# Tuning a nanobody against an archaeal PqqD family protein

The target was a PqqD family protein from Archaea, possibly just one domain of it.

Target sequence: MELEKLYKKGNVARAEDGSLLLVNDDKVAYSVNEVVIMIWDVCNGISFKELVNVIASSSGEDTAQLKPALEGLINEMVEAKLIEIR

The site was mostly helical. It included a largely hydrophobic surface around V35, M38, I39, I55 and L66, a second patch around Y30, V32, M77 and L82, and polar residues such as N33, E34, S58, E61 and E76.

Starting nanobody (VHH): EVQLVESGGGLVQPGGSLRLSCTASGMIPILNSMGWYRQAPGNQRELAATILDVGTTKYADSVKGRFTISRDKNTVYLQMNSLKPEDTAVYYCHLSEVLTLTGSEEYWGQGTQVTVSS

Computed backbone of the complex, before any changes:
Amino acid sequence: MELEKLYKKGNVARAEDGSLLLVNDDKVAYSVNEVVIMIWDVCNGISFKELVNVIASSSGEDTAQLKPALEGLINEMVEAKLIEIR
Amino acid sequence: EVQLVESGGGLVQPGGSLRLSCTASGMIPILNSMGWYRQAPGNQRELAATILDVGTTKYADSVKGRFTISRDKNTVYLQMNSLKPEDTAVYYCHLSEVLTLTGSEEYWGQGTQVTVSS
């Protein structure tokens, strides 16, 4: 995963109650935190390694702790067809 | 558990400046955002500014150009310049945690009063 490229899929939508959704190309909607949307939005052909570095630079988090958490989230997004690995 | 401790509120003249700070302690989540919401008497709590893990900042239209949010690890700052009477509110530190794709948790500080009055 580290050097493969991440591409966001789907669109942002807003539910009736104002909450944020990511909707994949199959029209399946996921209610998500704004942090998830921002992570998804930066996936425009960057690698997982680059994504880790962007977040670590901004948050000051140790990359050793960040990598497994972020990998878990990215894998969920791939399963949800919200990110494509190429 | 996350605990948020705010400081920096007070009374200031219109046109003045204040700097709020908030430090998160405890079991701080790895993927999160921190920010400030405010609530004036009789109003709903509204976002003033937020900064996300990817470095993106967001501001309410009413504070754009006057407020600046910044973050140093577990501490978030709100520099408030050119303050107006309508900025009078209790300002609440906020941290939003990402648990899973669809799961999140929210944490709030006790609030700090900002009063802008002649």

Numbering is sequential along each chain, not by an antibody scheme, and all mutations were in the binder. Every structure and outcome here was computed, not measured in an assay.

## Trial 1: S96L and L101K

In CDR3, S96 hydrogen-bonded to target N33. L101 lay against target Y30, V32, E76, M77 and L82, with a backbone hydrogen bond to E76. The pair was flagged for a large predicted affinity loss against the starting design and was dropped.

No reliable bound arrangement emerged. Losing a hydrogen bond or putting a charge in a greasy patch could each have been responsible.

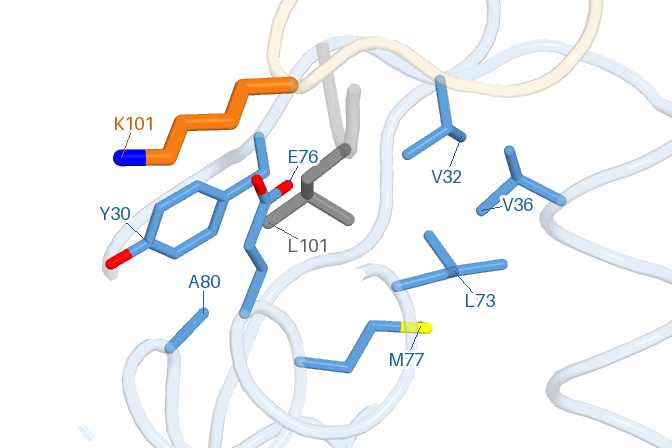
L101K near target Y30, V32, E76 and M77, with the old side chain gray, the new one orange and target residues blue. Throughout, dashed lines are the polar contacts of just the one model drawn; the text follows the consensus of the predictions, so the two can differ.

## Trial 2: L52F and G55E

In CDR2, L52 contacted target E34, V35 and M38, while G55 grazed target S58. The variant looked like neither a better nor a worse binder in the predictions, so the starting design stayed.

F52 met target V35, M38 and I55, and E55 found no lasting partner. Binder S33 gained a hydrogen bond to target E34, but binder K58 lost its salt bridge there. Such trades may have cancelled out.

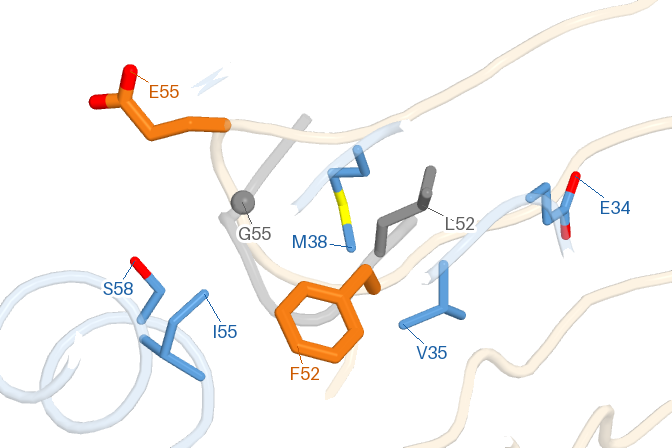
L52F and G55E with target E34, V35, M38, I55 and S58.

## Trial 3: G103R and E105V

Neither CDR3 residue had a consistent target contact. The binder bearing G103R and E105V was predicted to stick better than the starting design, and became the best design so far.

The new side chains made no stable contacts either, although binder S104 gained a hydrogen bond to target N33. A shifted loop or less negative charge near an acidic target might have helped, but neither mutation could be credited alone.

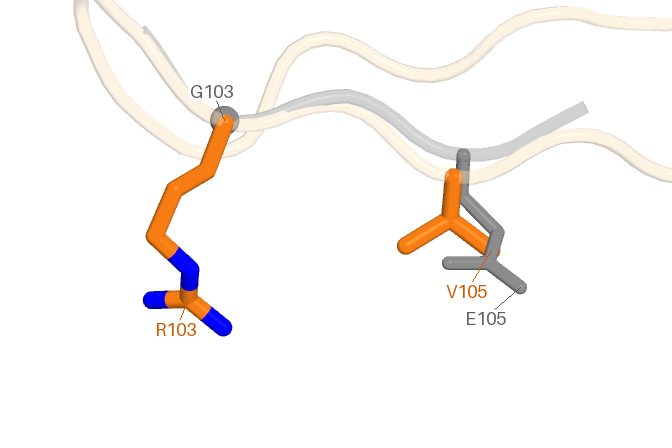
G103R and E105V, with no target residue close enough to be drawn.

## Trial 4: S104N

S104 in CDR3 sat against target N33 and hydrogen-bonded to it. S104N was expected to weaken binding and was not kept.

N104 only brushed N33, and several CDR1 and CDR2 contacts shifted. Asparagine can also form hydrogen bonds, but its larger side chain presumably fitted this spot less well.

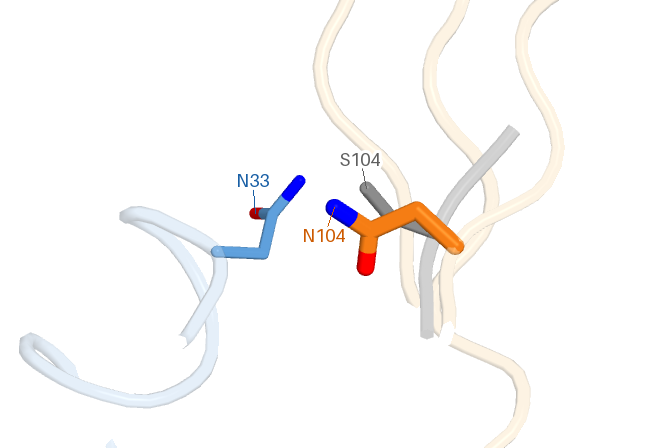
S104N beside target N33.

## Trial 5: T100G

T100 in CDR3 lightly touched target L73 and E76. T100G appeared beneficial to predicted binding and was carried forward.

G100 made only glancing contact with those residues and target V36. The clearer changes were in CDR1, where I30 reached target E61, and L31 left L73 for L66 and a backbone hydrogen bond to E61. Glycine may have let the binder settle differently.

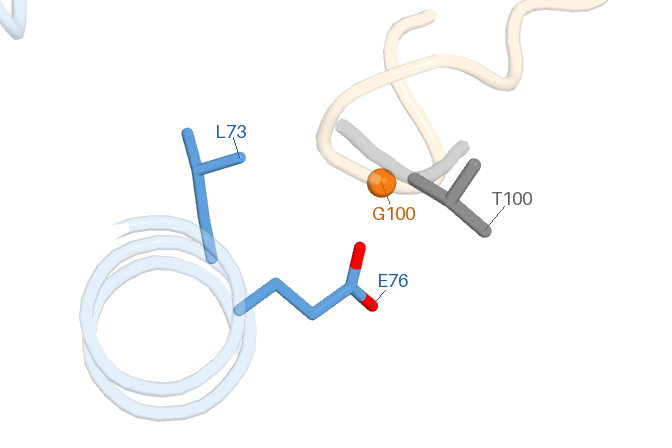
T100G with target L73 and E76.

## Trial 6: D53F

D53 in CDR2 rested on target S59, close to the like charge of target E61. Put simply, D53F made the modelled binder stick more tightly, giving a new best design so far.

F53 spanned target V35, M38, I55 and S59. It probably helped by both removing repulsion and covering hydrophobic surface. The gain came even though binder L31 lost its recently acquired contacts with E61 and L66.

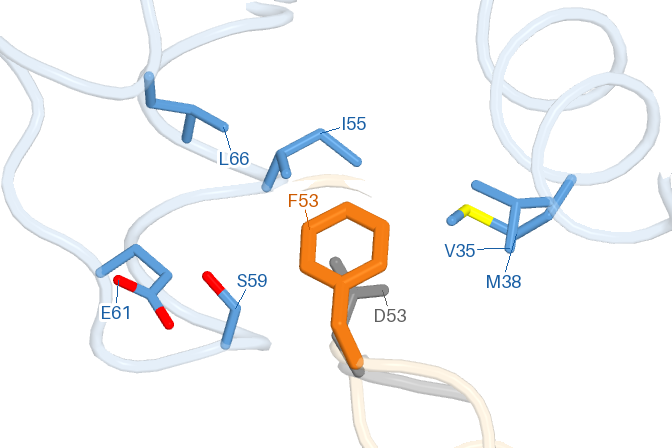
D53F among target V35, M38, I55, S59 and E61.

## Trial 7: N32G

N32 in CDR1 only skimmed target V35. N32G was flagged for a large predicted affinity loss and was discarded.

G32 still skimmed V35, but binder F53 came away from target V35 and M38, and binder T50 lost its hydrogen bond to target E34. Position 32 may have supported the neighbouring loop in a way glycine could not.

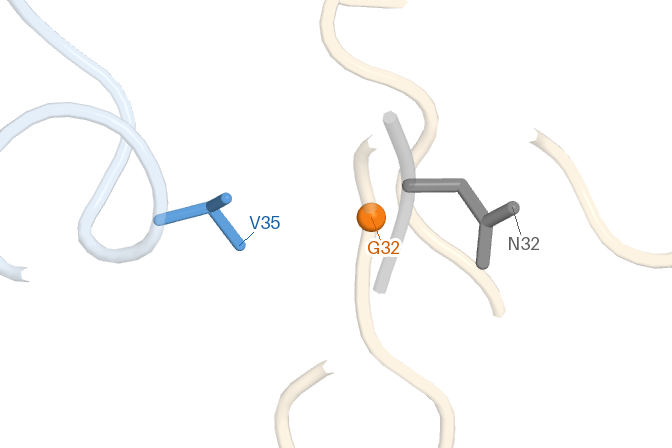
N32G beside target V35.

## Trial 8: V54R

Binder V54, in CDR2, nestled against target M38, I55 and S58. The V54R variant looked like a much worse binder in the predictions than the best design so far, which stood.

R54 kept M38 and S58 and added a hydrogen bond to S58, but lost I55. A long, charged side chain was likely a poor replacement for compact hydrophobic packing.

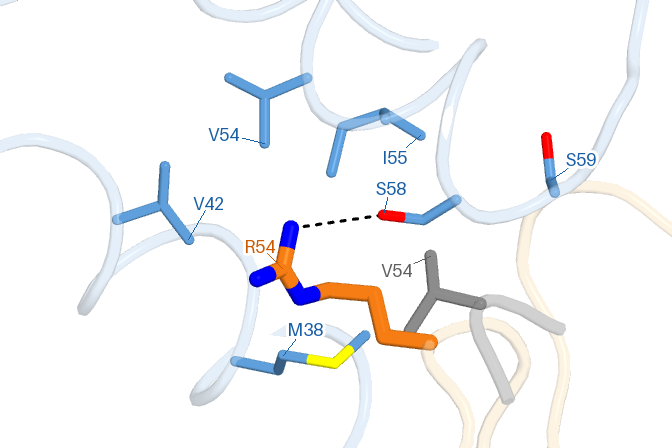
Binder mutation V54R with target M38, V42, V54, I55, S58 and S59.

## Trial 9: L52F

This time L52, which contacted target E34, V35 and M38, was changed alone. The binder bearing L52F was predicted to stick about as well as the best design so far, so leucine stayed.

F52 touched the same residues, while binder F53 and V54 both lost target M38. At target E34, a salt bridge from binder K58 replaced the hydrogen bond from T50. The ring seemed to redistribute contacts without adding much.

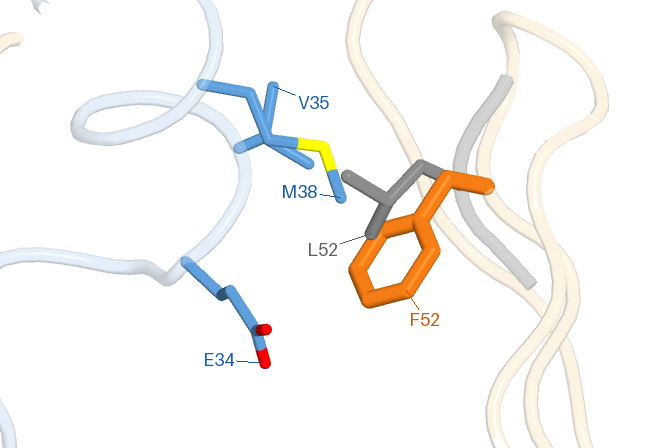
L52F with target E34, V35 and M38.

## Trial 10: F53L

F53 covered target V35, M38, I55 and S59. F53L was expected to weaken binding, and phenylalanine was retained.

L53 held I55 and S59 but no longer reached V35 or M38. Being hydrophobic was apparently not enough without the ring's breadth.

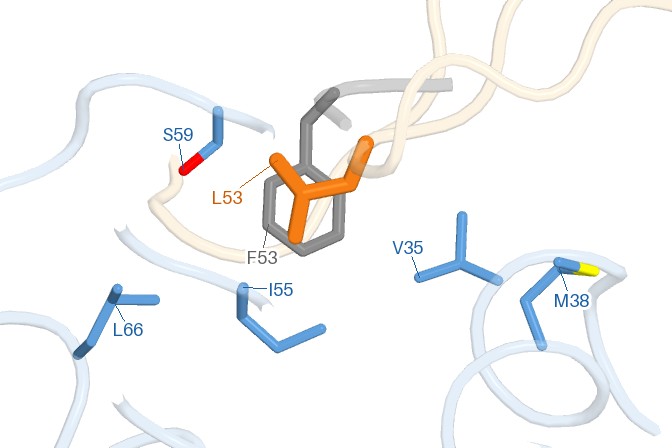
F53L with target V35, M38, I55, S59 and L66.

## Trial 11: F53W and S96G

F53 lay across target V35, M38, I55 and S59, and S96 hydrogen-bonded to target N33. Together, F53W and S96G appeared strongly detrimental to predicted binding and were rejected.

W53 kept the hydrophobic partners but lost S59, while G96 had no persistent contact. The missing hydrogen bond was a plausible cause, though the bulkier ring could also have contributed.

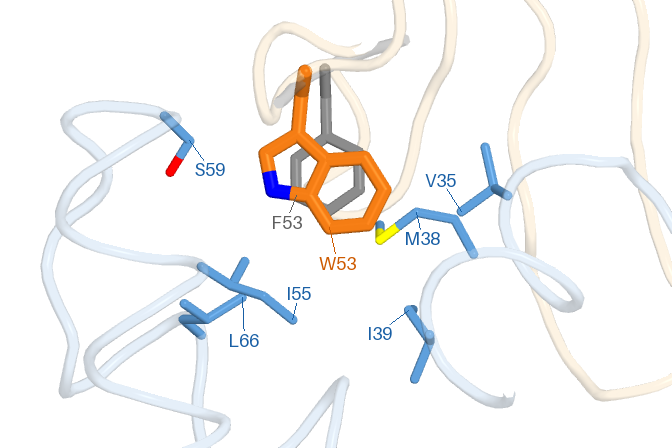
F53W with target V35, M38, I39, I55, S59 and L66.

## Trial 12: N32L

N32 had just its faint contact with target V35. Put simply, N32L left the modelled binder sticking about as before, and it was not adopted.

L32 touched V35 just as lightly. Taken with the glycine result, this suggested that having a side chain here mattered more than its polarity.

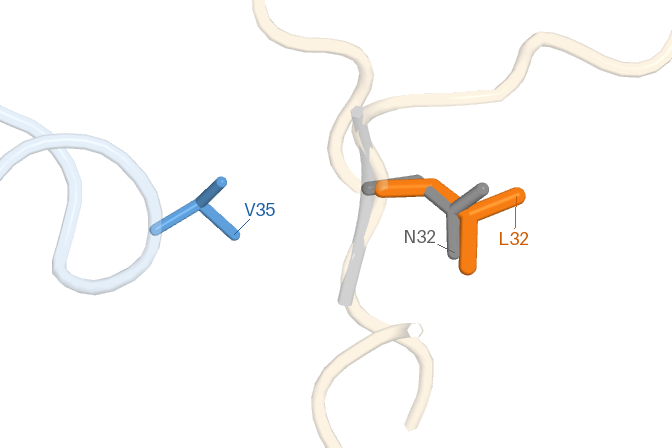
N32L beside target V35.

## Trial 13: F53P

The F53 ring again started out against target V35, M38, I55 and S59. F53P was flagged for a predicted affinity loss and was set aside.

P53 kept V35 and M38 and made a backbone hydrogen bond to target S58, but lost I55 and S59. It covered the side that leucine had missed, suggesting that phenylalanine's advantage was reaching both.

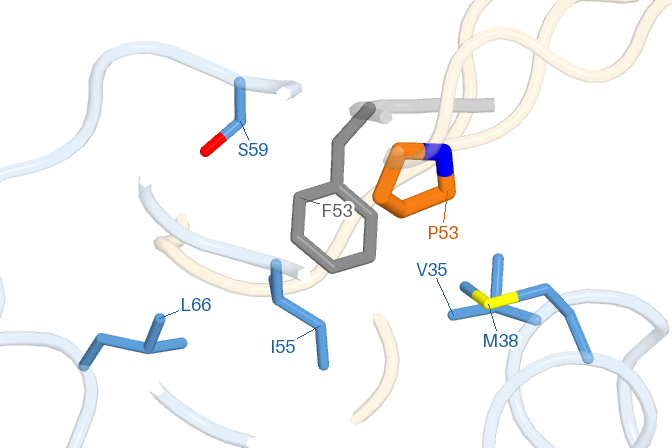
F53P with target V35, M38, I55, S59 and L66.

## Trial 14: R103D

By this stage, R103 in CDR3 formed a salt bridge with target E76. In the predictions, the R103D variant looked neither better nor worse than the best design so far, so arginine remained.

D103 had no regular partner. Since reversing the charge made so little difference, the salt bridge probably contributed little, as is common for pairs exposed to water.

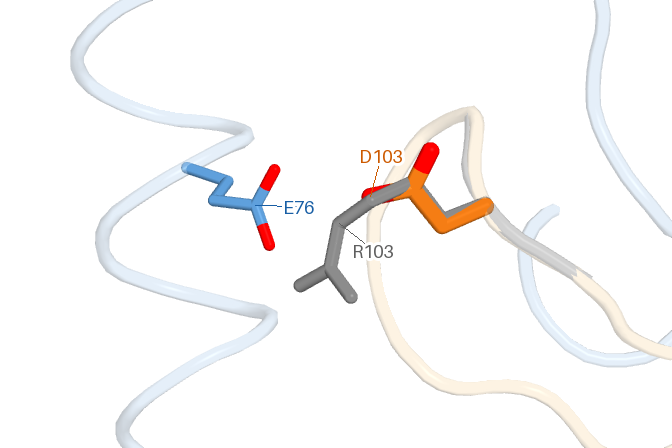
R103D near target E76.

## Trial 15: V98Y

V98 in CDR3 pressed against target N33 and V35. The binder bearing V98Y was predicted to stick far worse than the best design so far and was dropped.

Y98 contacted the same residues, but binder S96 lost its hydrogen bond to N33. The large ring may have crowded a space better suited to valine.

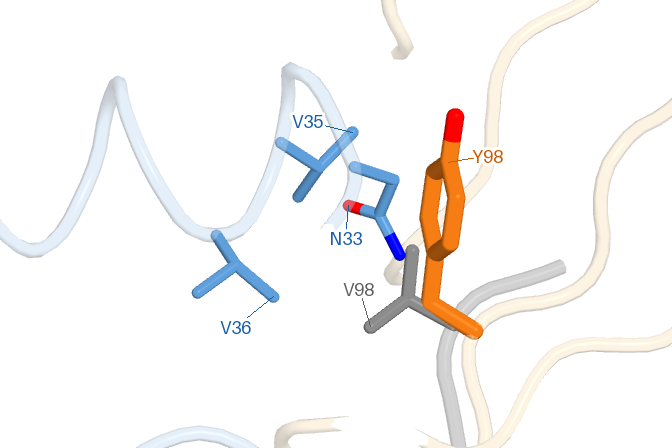
V98Y with target N33, V35 and V36.

## Trial 16: L31I and L52N

L31 in CDR1 contacted target I39 and A69, and L52 in CDR2 contacted target E34, V35 and M38. The pair was expected to weaken binding and was not kept.

I31 added V35, whereas N52 retained only V35. Binder F53 also lost target M38, and binder T50 its bond to E34. The polar residue at 52 was the likelier cause, but neither mutation was tried alone.

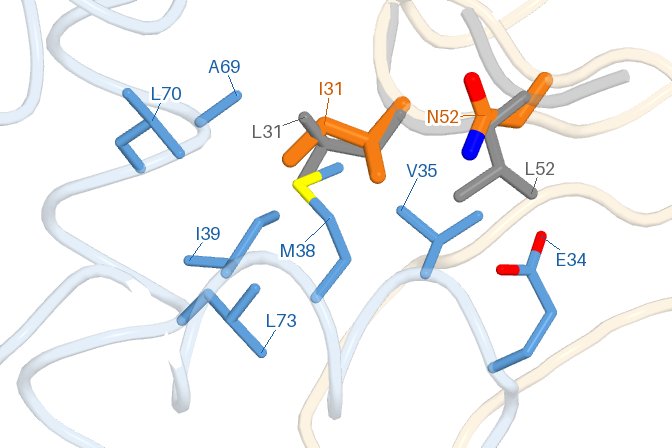
L31I and L52N with target E34, V35, M38, I39 and A69.

## The resulting design

The overall best came from trial 6 and carried D53F, T100G, G103R and E105V. It was predicted to bind far better than the start, with a confidently modelled interface.

Final sequence: EVQLVESGGGLVQPGGSLRLSCTASGMIPILNSMGWYRQAPGNQRELAATILFVGTTKYADSVKGRFTISRDKNTVYLQMNSLKPEDTAVYYCHLSEVLGLTRSVEYWGQGTQVTVSS

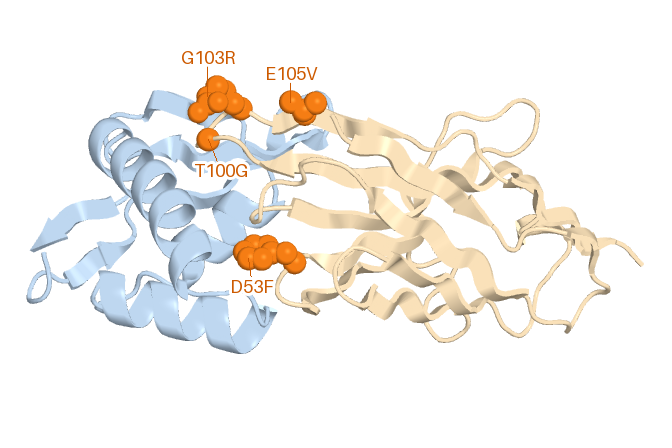
The final complex, with the target pale blue, the binder pale orange and side chains that differ from the start as orange spheres.

## What this target wants

The predictions favored hydrophobic coverage of target V35, M38 and I55 by CDR2: leucine or phenylalanine at 52, phenylalanine at 53 and compact valine at 54. Alongside, binder I30 and L31 covered the area around target I39, L66 and A69, while binder T50 hydrogen-bonded to target E34.

In CDR3, they favored small residues around target N33, namely S96, V98 and S104, plus glycine at 100. Binder L101 filled the patch by target Y30, V32 and M77, with T102 also on Y30. The evidence for S96 and L101 came only from contacts and paired mutations. Charge at 103 mattered little.

The predictions argued against aspartate, leucine or proline at 53, arginine at 54, tyrosine at 98, asparagine at 104 and glycine at 32, where asparagine or leucine served about equally well.